Substitutions in a minibinder against an NADP-dependent oxidoreductase domain-containing protein

The target was an NADP-dependent oxidoreductase domain-containing protein from Dikarya.

Target sequence: MSPPVKLHTRRLGKDGPEVSAIGLGLMGLSGIYGSVGSQEERLKFLDRAWEIGATNWDSSDMYGDSEELLGKWFALHPERRKDIFLASKFAIKGSVGPDGTFSMSIDSSPGYARDACERSLKRLGLDCIDLYYVHRLDGKTPIEKTMEELVKLKSEGKIKYIGFSECSSNSLRRAYKVHPVHAVQVEYNPWTLDIEGHSGTFLLQTACELGVAIVAYSPLGRGMLAGQYKSVDNFDPVDYRRVIPRYQGENFTKNLELVDKFQEMAAQKGCTAGQLTLAWLLSLGDDNIPIPGTKKINYLEENTGAVDIQLTDEERKQLRDLVDAADVRGDRGAGDKGAGDRAFADTPEL

Starting binder sequence: MIDMMIRYIAGVLLGMTPEEADEKAAEVEEKGPDAFIQFFYTSLLAKPKLTDKEKETLFIFVDLAREMGFDRDGLEVLRRLIAER

All structures and outcomes described here are unverified predictions from a structural model, not measurements.

1. The first variant changed binder Asp71 to Gln and Arg72 to Gln. Asp71 had rested against target Arg222, while Arg72 had formed salt bridges with target Glu166 and Glu187 and a hydrogen bond with Tyr217. With these substitutions, predicted affinity stayed about level. Gln71 hydrogen-bonded to the backbone of target Arg222, and Gln72 to Glu187. Removing a positive charge near target Arg136 and Arg222 may have offset the lost salt bridges. The starting design remained the parent, the best design so far.

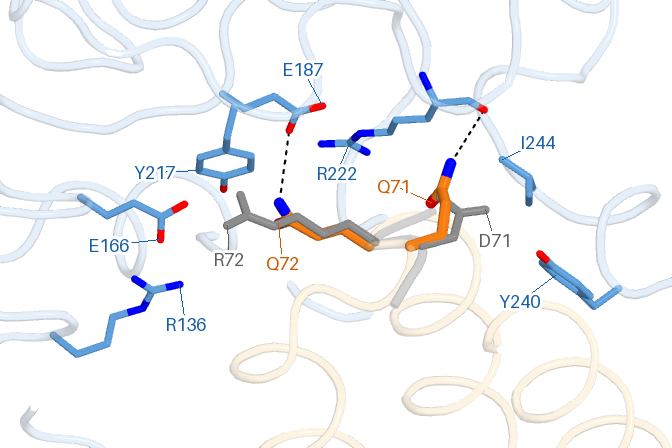
Binder Asp71 to Gln and Arg72 to Gln, with old side chains in gray, new ones in orange, and target residues including Glu166, Glu187 and Arg222 in blue. Each close-up shows one of several predicted models, with close polar atoms joined by dashes; the text counts only contacts that most of the models share.

2. Binder Met1 to Gln was paired with Arg72 to Glu. Met1 had lain against target Gly94, Ser95, Val96 and Phe102, and Arg72 beside target Glu166 and Glu187. The pair was predicted to be strongly unfavorable for binding. No reliable complex emerged, and the parent was kept. Repulsion from the target glutamates or loss of methionine packing could have been responsible.

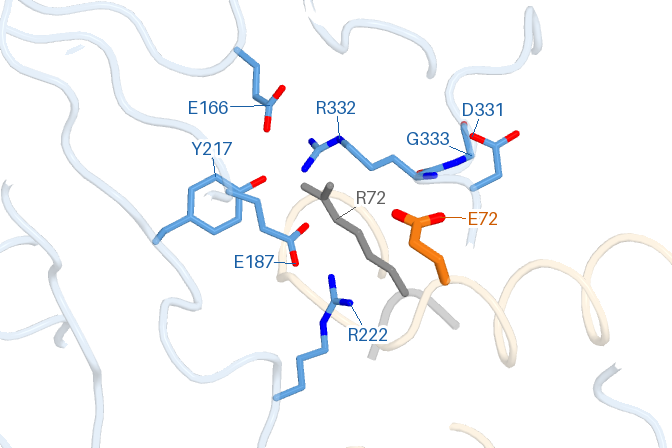
Binder Arg72 to Glu, with target Glu166, Glu187, Tyr217 and Arg222.

3. In the binder's fourth helix, Asp63 to Leu and Leu64 to Met replaced residues that touched target Met104. Following these substitutions, the modelled complex showed essentially unchanged binding. Both new side chains still met Met104, and Leu63 also reached target Gly340, but salt bridges to target Glu166 and Glu187 disappeared elsewhere. Gains and losses may have cancelled, and neither substitution was retained.

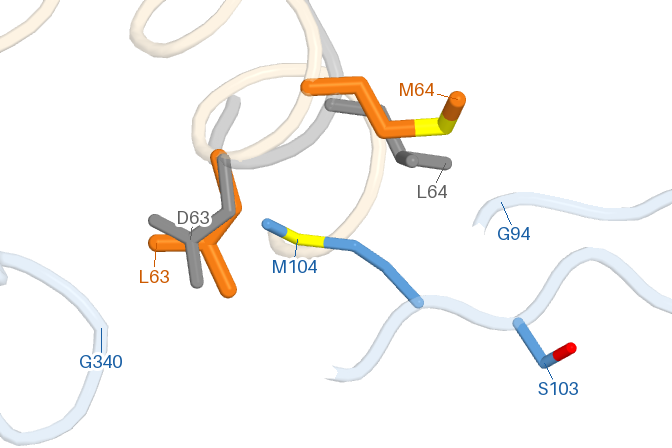
Binder Asp63 to Leu and Leu64 to Met, with target Met104 and Gly340.

4. Thr57 to Met and Arg66 to Asp altered the same binder helix. Thr57 had grazed target Phe102, and Arg66 had formed a salt bridge with target Glu166, close to Arg136. The expected effect on affinity was severely detrimental. The variant could not be placed with confidence and was dropped. An acid facing Glu166 was a plausible cause, although the bulkier Met57 could have contributed.

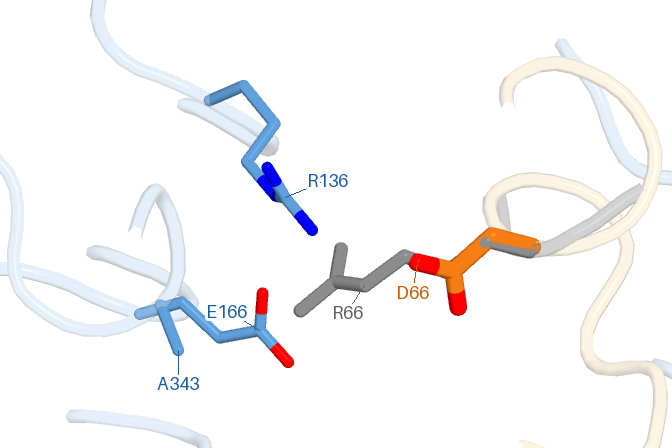
Binder Arg66 to Asp, laid onto the parent's pose, with target Arg136 and Glu166.

5. Binder Thr42 to Ser, in the third helix, accompanied Asp63 to Glu. The old residues had contacted target Val238 and Met104, respectively. In the prediction, the pair appeared neutral for binding. Ser42 only brushed Val238, while Glu63 stayed against Met104, suggesting that neither the threonine methyl group nor the acid's exact length mattered much. The parent stood.

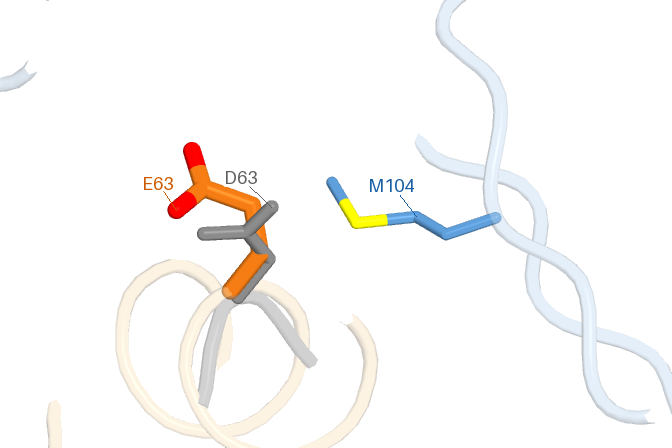
Binder Asp63 to Glu, with target Met104.

6. Binder Asp63 to Glu was next combined with Leu64 to Arg, both at positions lying against target Met104. As far as predicted binding went, the combination was highly detrimental. It yielded no dependable pose and was set aside. Because Glu63 had been tolerated in variant 5, Arg64 was the likelier cause: it put a charge on a nonpolar patch that had accepted leucine and methionine.

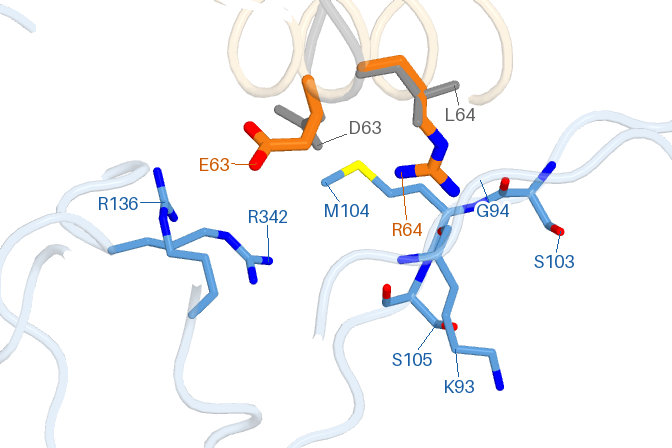
Binder Asp63 to Glu and Leu64 to Arg, laid onto the parent's pose, with target Met104, Arg136 and Arg342.

7. This variant changed binder Met1 to Arg and Tyr41 to Arg. Met1 had covered the target patch around Val96 and Phe102, and Tyr41, in the third helix, had nestled against target Val238, Tyr240 and Val243. With these substitutions, affinity was predicted to fall sharply. The binding geometry was uncertain, and the parent was kept. Both sites were largely nonpolar, so either might have resisted a charged side chain.

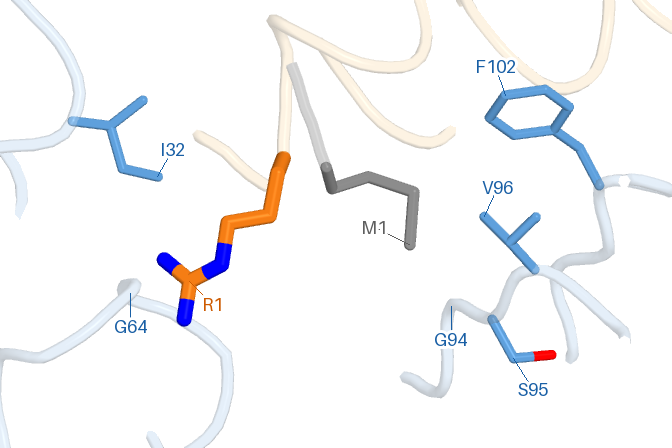
Binder Met1 to Arg, laid onto the parent's pose, with target Gly94, Val96 and Phe102.

8. Ile2 to Gln and Glu29 to Met altered the binder's first and second helices. Ile2 had leaned on target Tyr33, while Glu29 had made only glancing contact with target Tyr33 and Gly34. The pair was computed to be very unfavorable for binding. It gave no trustworthy pose and was dropped. Losing hydrophobic contact with the tyrosine ring seemed a reasonable explanation, but the substitutions were never separated.

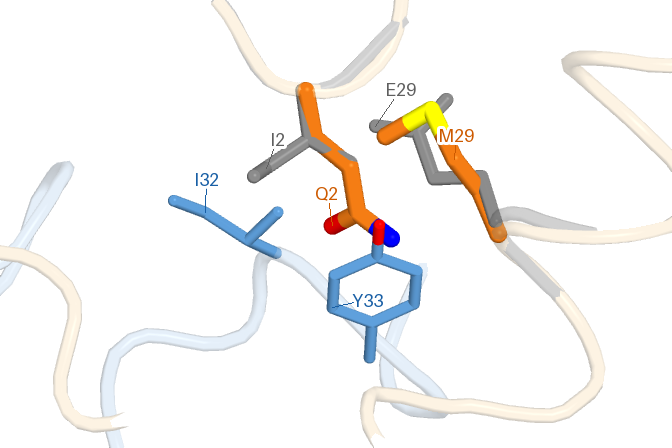
Binder Ile2 to Gln and Glu29 to Met, laid onto the parent's pose, with target Ile32 and Tyr33.

9. Binder Gly32 to Ile was combined with Arg72 to Gln. Gly32, in a loop, had skimmed target Tyr33, and Arg72 had paired with target Glu166 and Glu187. Afterward, the modelled complex showed about the same binding. The new isoleucine touched the target's own Ile32 and made a backbone hydrogen bond with target Gly34, while Gln72 lay against target Arg222 without salt bridges. As in variant 1, the arginine seemed replaceable in this pose. The parent was unchanged.

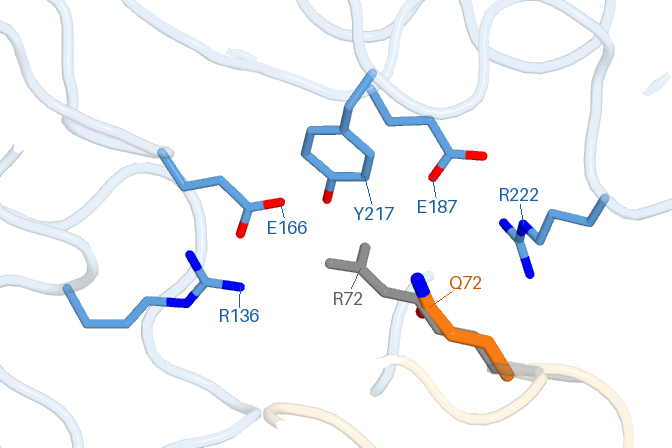
Binder Arg72 to Gln, with target Glu166, Glu187 and Arg222.

10. Binder Thr57 to Asn came with Glu76 to Arg. Thr57 had lightly touched target Phe102, and Glu76, in the fifth helix, had sat near the similarly charged target Asp336. No appreciable effect on affinity was expected. Asn57 remained peripheral, and Arg76 lay against target Arg332, so the reversal probably exchanged one repulsion for another. Neither was carried forward.

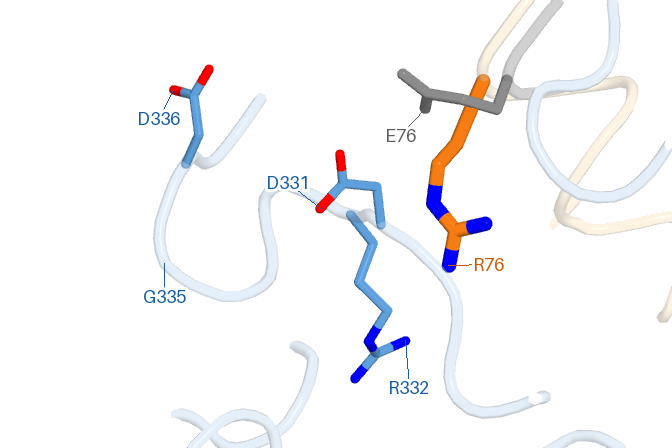
Binder Glu76 to Arg, with target Arg332 and Asp336.

11. Glu30 to Asp and Ile60 to Val shortened two binder side chains. Glu30 had just reached target Gly34, and Ile60 had rested on target Phe102 and Ser103. By the model's account, the pair appeared neutral for binding. Asp30 stayed at the margin and Val60 kept the same partners, suggesting that a smaller branched side chain sufficed. The parent was retained.

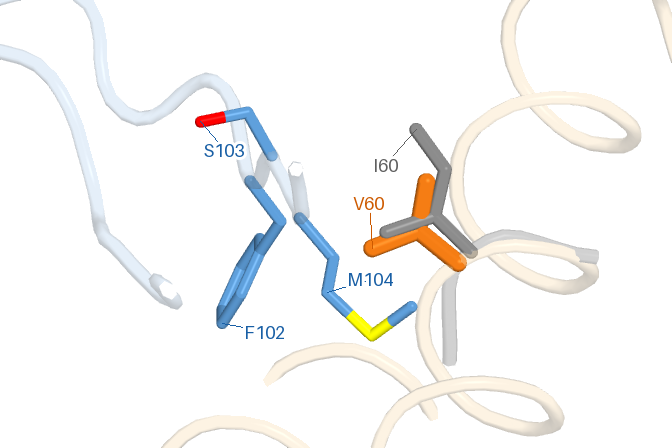
Binder Ile60 to Val, with target Phe102, Ser103 and Met104.

12. Arg72 to Ala and Arg79 to Glu changed the binder's fifth helix. Arg72 had engaged target Glu166, Glu187 and Tyr217 near Arg136 and Arg222, whereas Arg79 had lacked a consistent partner. For predicted binding, the pair was greatly beneficial, and this variant became the parent. Glu79 formed a salt bridge with target Arg342 and touched Ala339, while Ala72 scarcely reached target Glu187 and Thr192. The binder also shifted, moving its Met1 from target Gly94, Ser95 and Val96 to Ile32 and Met62. The new charge pair may have favored this placement, though this variant alone could not apportion credit.

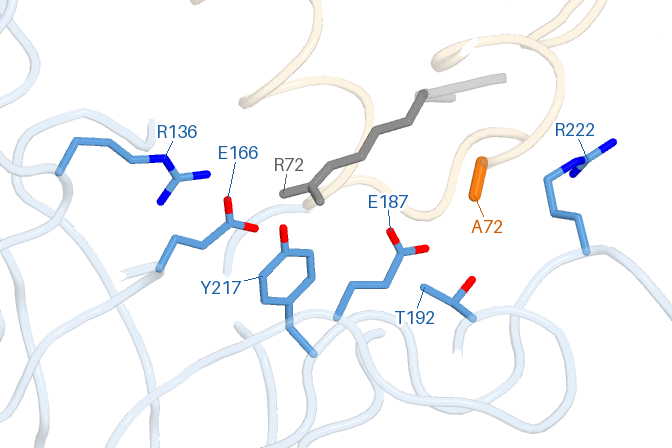
Binder Arg72 to Ala, with target Glu166, Glu187, Thr192 and Tyr217.

13. Binder Ala72 to Arg was paired with Glu76 to Asp. Ala72 had been at the edge of target Glu187 and Thr192, and Glu76 no longer had a steady contact. With these substitutions, affinity was predicted to increase, and both were carried into the new parent. Arg72 formed salt bridges with target Glu187 and Asp194 and hydrogen-bonded to Thr192, while Asp76 found no stable partner. The contacts pointed to the arginine, which now seemed to reach acids without crowding target arginines, but a contribution from Asp76 could not be excluded.

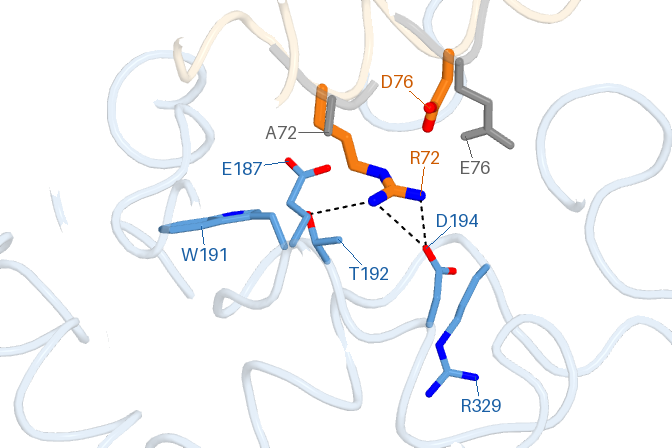
Binder Ala72 to Arg and Glu76 to Asp, with target Glu187, Thr192 and Asp194.

14. Binder Val12 to Ser and Gly74 to Ala lay in the first and fifth helices. Val12 had made no lasting target contact, and Gly74 had grazed target Tyr240 and Ile244. The pair had no clear effect on computed binding. Ala74 settled against Tyr240, but binder Asp34 lost its salt bridge to target Arg222 and binder Glu29 its hydrogen bond to target Gly34, perhaps offsetting the gain. The parent stood.

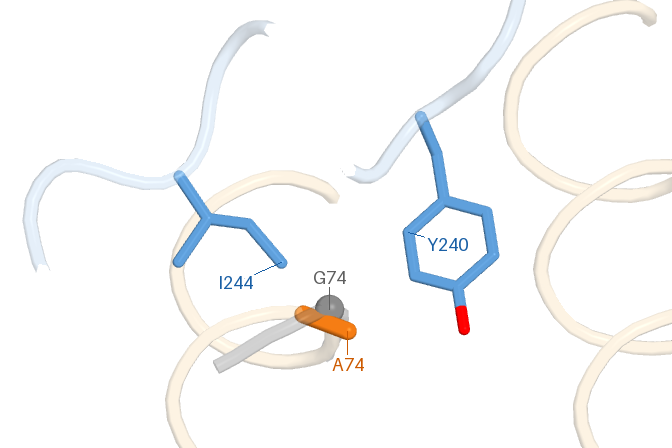
Binder Gly74 to Ala, with target Tyr240 and Ile244.

15. Binder Tyr8 to Phe accompanied Thr42 to Gln. Tyr8, in the first helix, had lain against target Phe102, while Thr42 had no regular partner in this pose. Following the substitutions, the complex showed much the same predicted binding. Phe8 preserved the aromatic contact, suggesting that the hydroxyl was dispensable, and Gln42 merely brushed target Val238. Neither was kept.

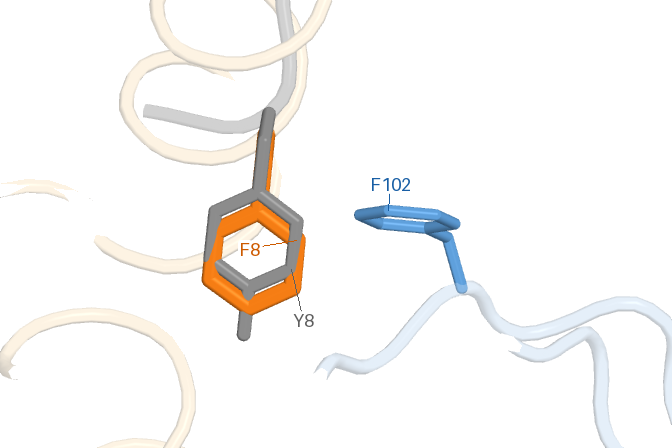
Binder Tyr8 to Phe, with target Phe102.

16. Binder Gln38 to Tyr was combined with Glu67 to Asn. Gln38, in the third helix, had hydrogen-bonded to the backbone of target Val238 and Tyr240. Glu67, in the fourth, had formed a salt bridge with target Arg136 and hydrogen bonds with Tyr63, His135 and Ser218. The predicted effect on affinity was strongly detrimental, and the parent was kept. Tyr38 traded the backbone bonds for a hydrogen bond to target Asp236, while Asn67 retained only target Met27 and His135. The shorter, uncharged asparagine probably could not sustain the polar network, though either substitution could have contributed.

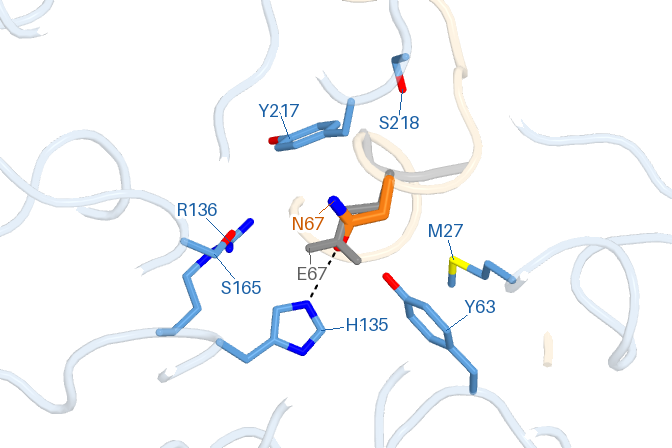
Binder Glu67 to Asn, with target Met27, Tyr63, His135 and Arg136.

The best design overall was variant 13, predicted to bind far better than the start. It differed from the start only by Glu76 to Asp and Arg79 to Glu, so the gain did not require removing Arg72.

Final binder sequence: MIDMMIRYIAGVLLGMTPEEADEKAAEVEEKGPDAFIQFFYTSLLAKPKLTDKEKETLFIFVDLAREMGFDRDGLDVLERLIAER

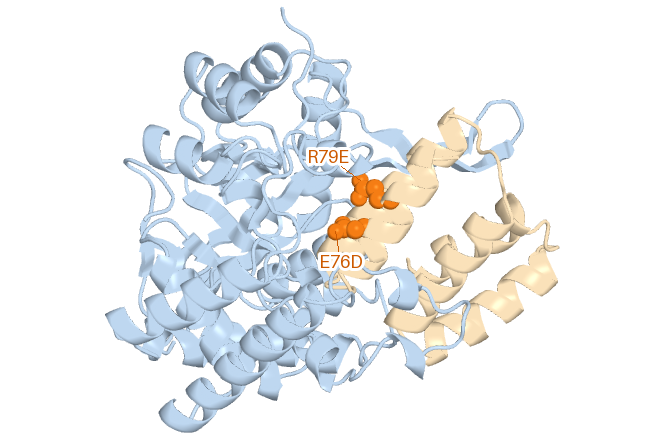
The final complex, with the target in pale blue, the binder in pale orange, and the substituted side chains Asp76 and Glu79 as orange spheres.

The predictions favored a binder that matched the target's charges site by site. In the fifth helix, that meant Glu79 facing target Arg342, Arg72 reaching target Glu187 and Asp194, and Asp73 beside target Arg246. In the fourth, it meant Arg66 near target Glu187 and a long acid, Glu67, among target Tyr63, His135 and Arg136. Binder Gln38 added hydrogen bonds to the target backbone.

They also favored hydrophobic or aromatic binder side chains around these polar contacts: Met1 and Ile2 at target Ile32 and Tyr33, a ring at position 8 against target Phe102, Tyr41 on target Tyr240 and Val243, and nonpolar residues at 60 and 64 on target Met104. The substitutions tried at binder positions 12, 30, 42 and 74 made little apparent difference. The predictions argued against acids at binder positions 66 and 72, polar or charged replacements at 1, 2, 41 and 64, and disturbing the hydrogen bonds at 38 and 67. Because substitutions came in pairs, and many preceded the shift in pose, each single-position preference remained an inference.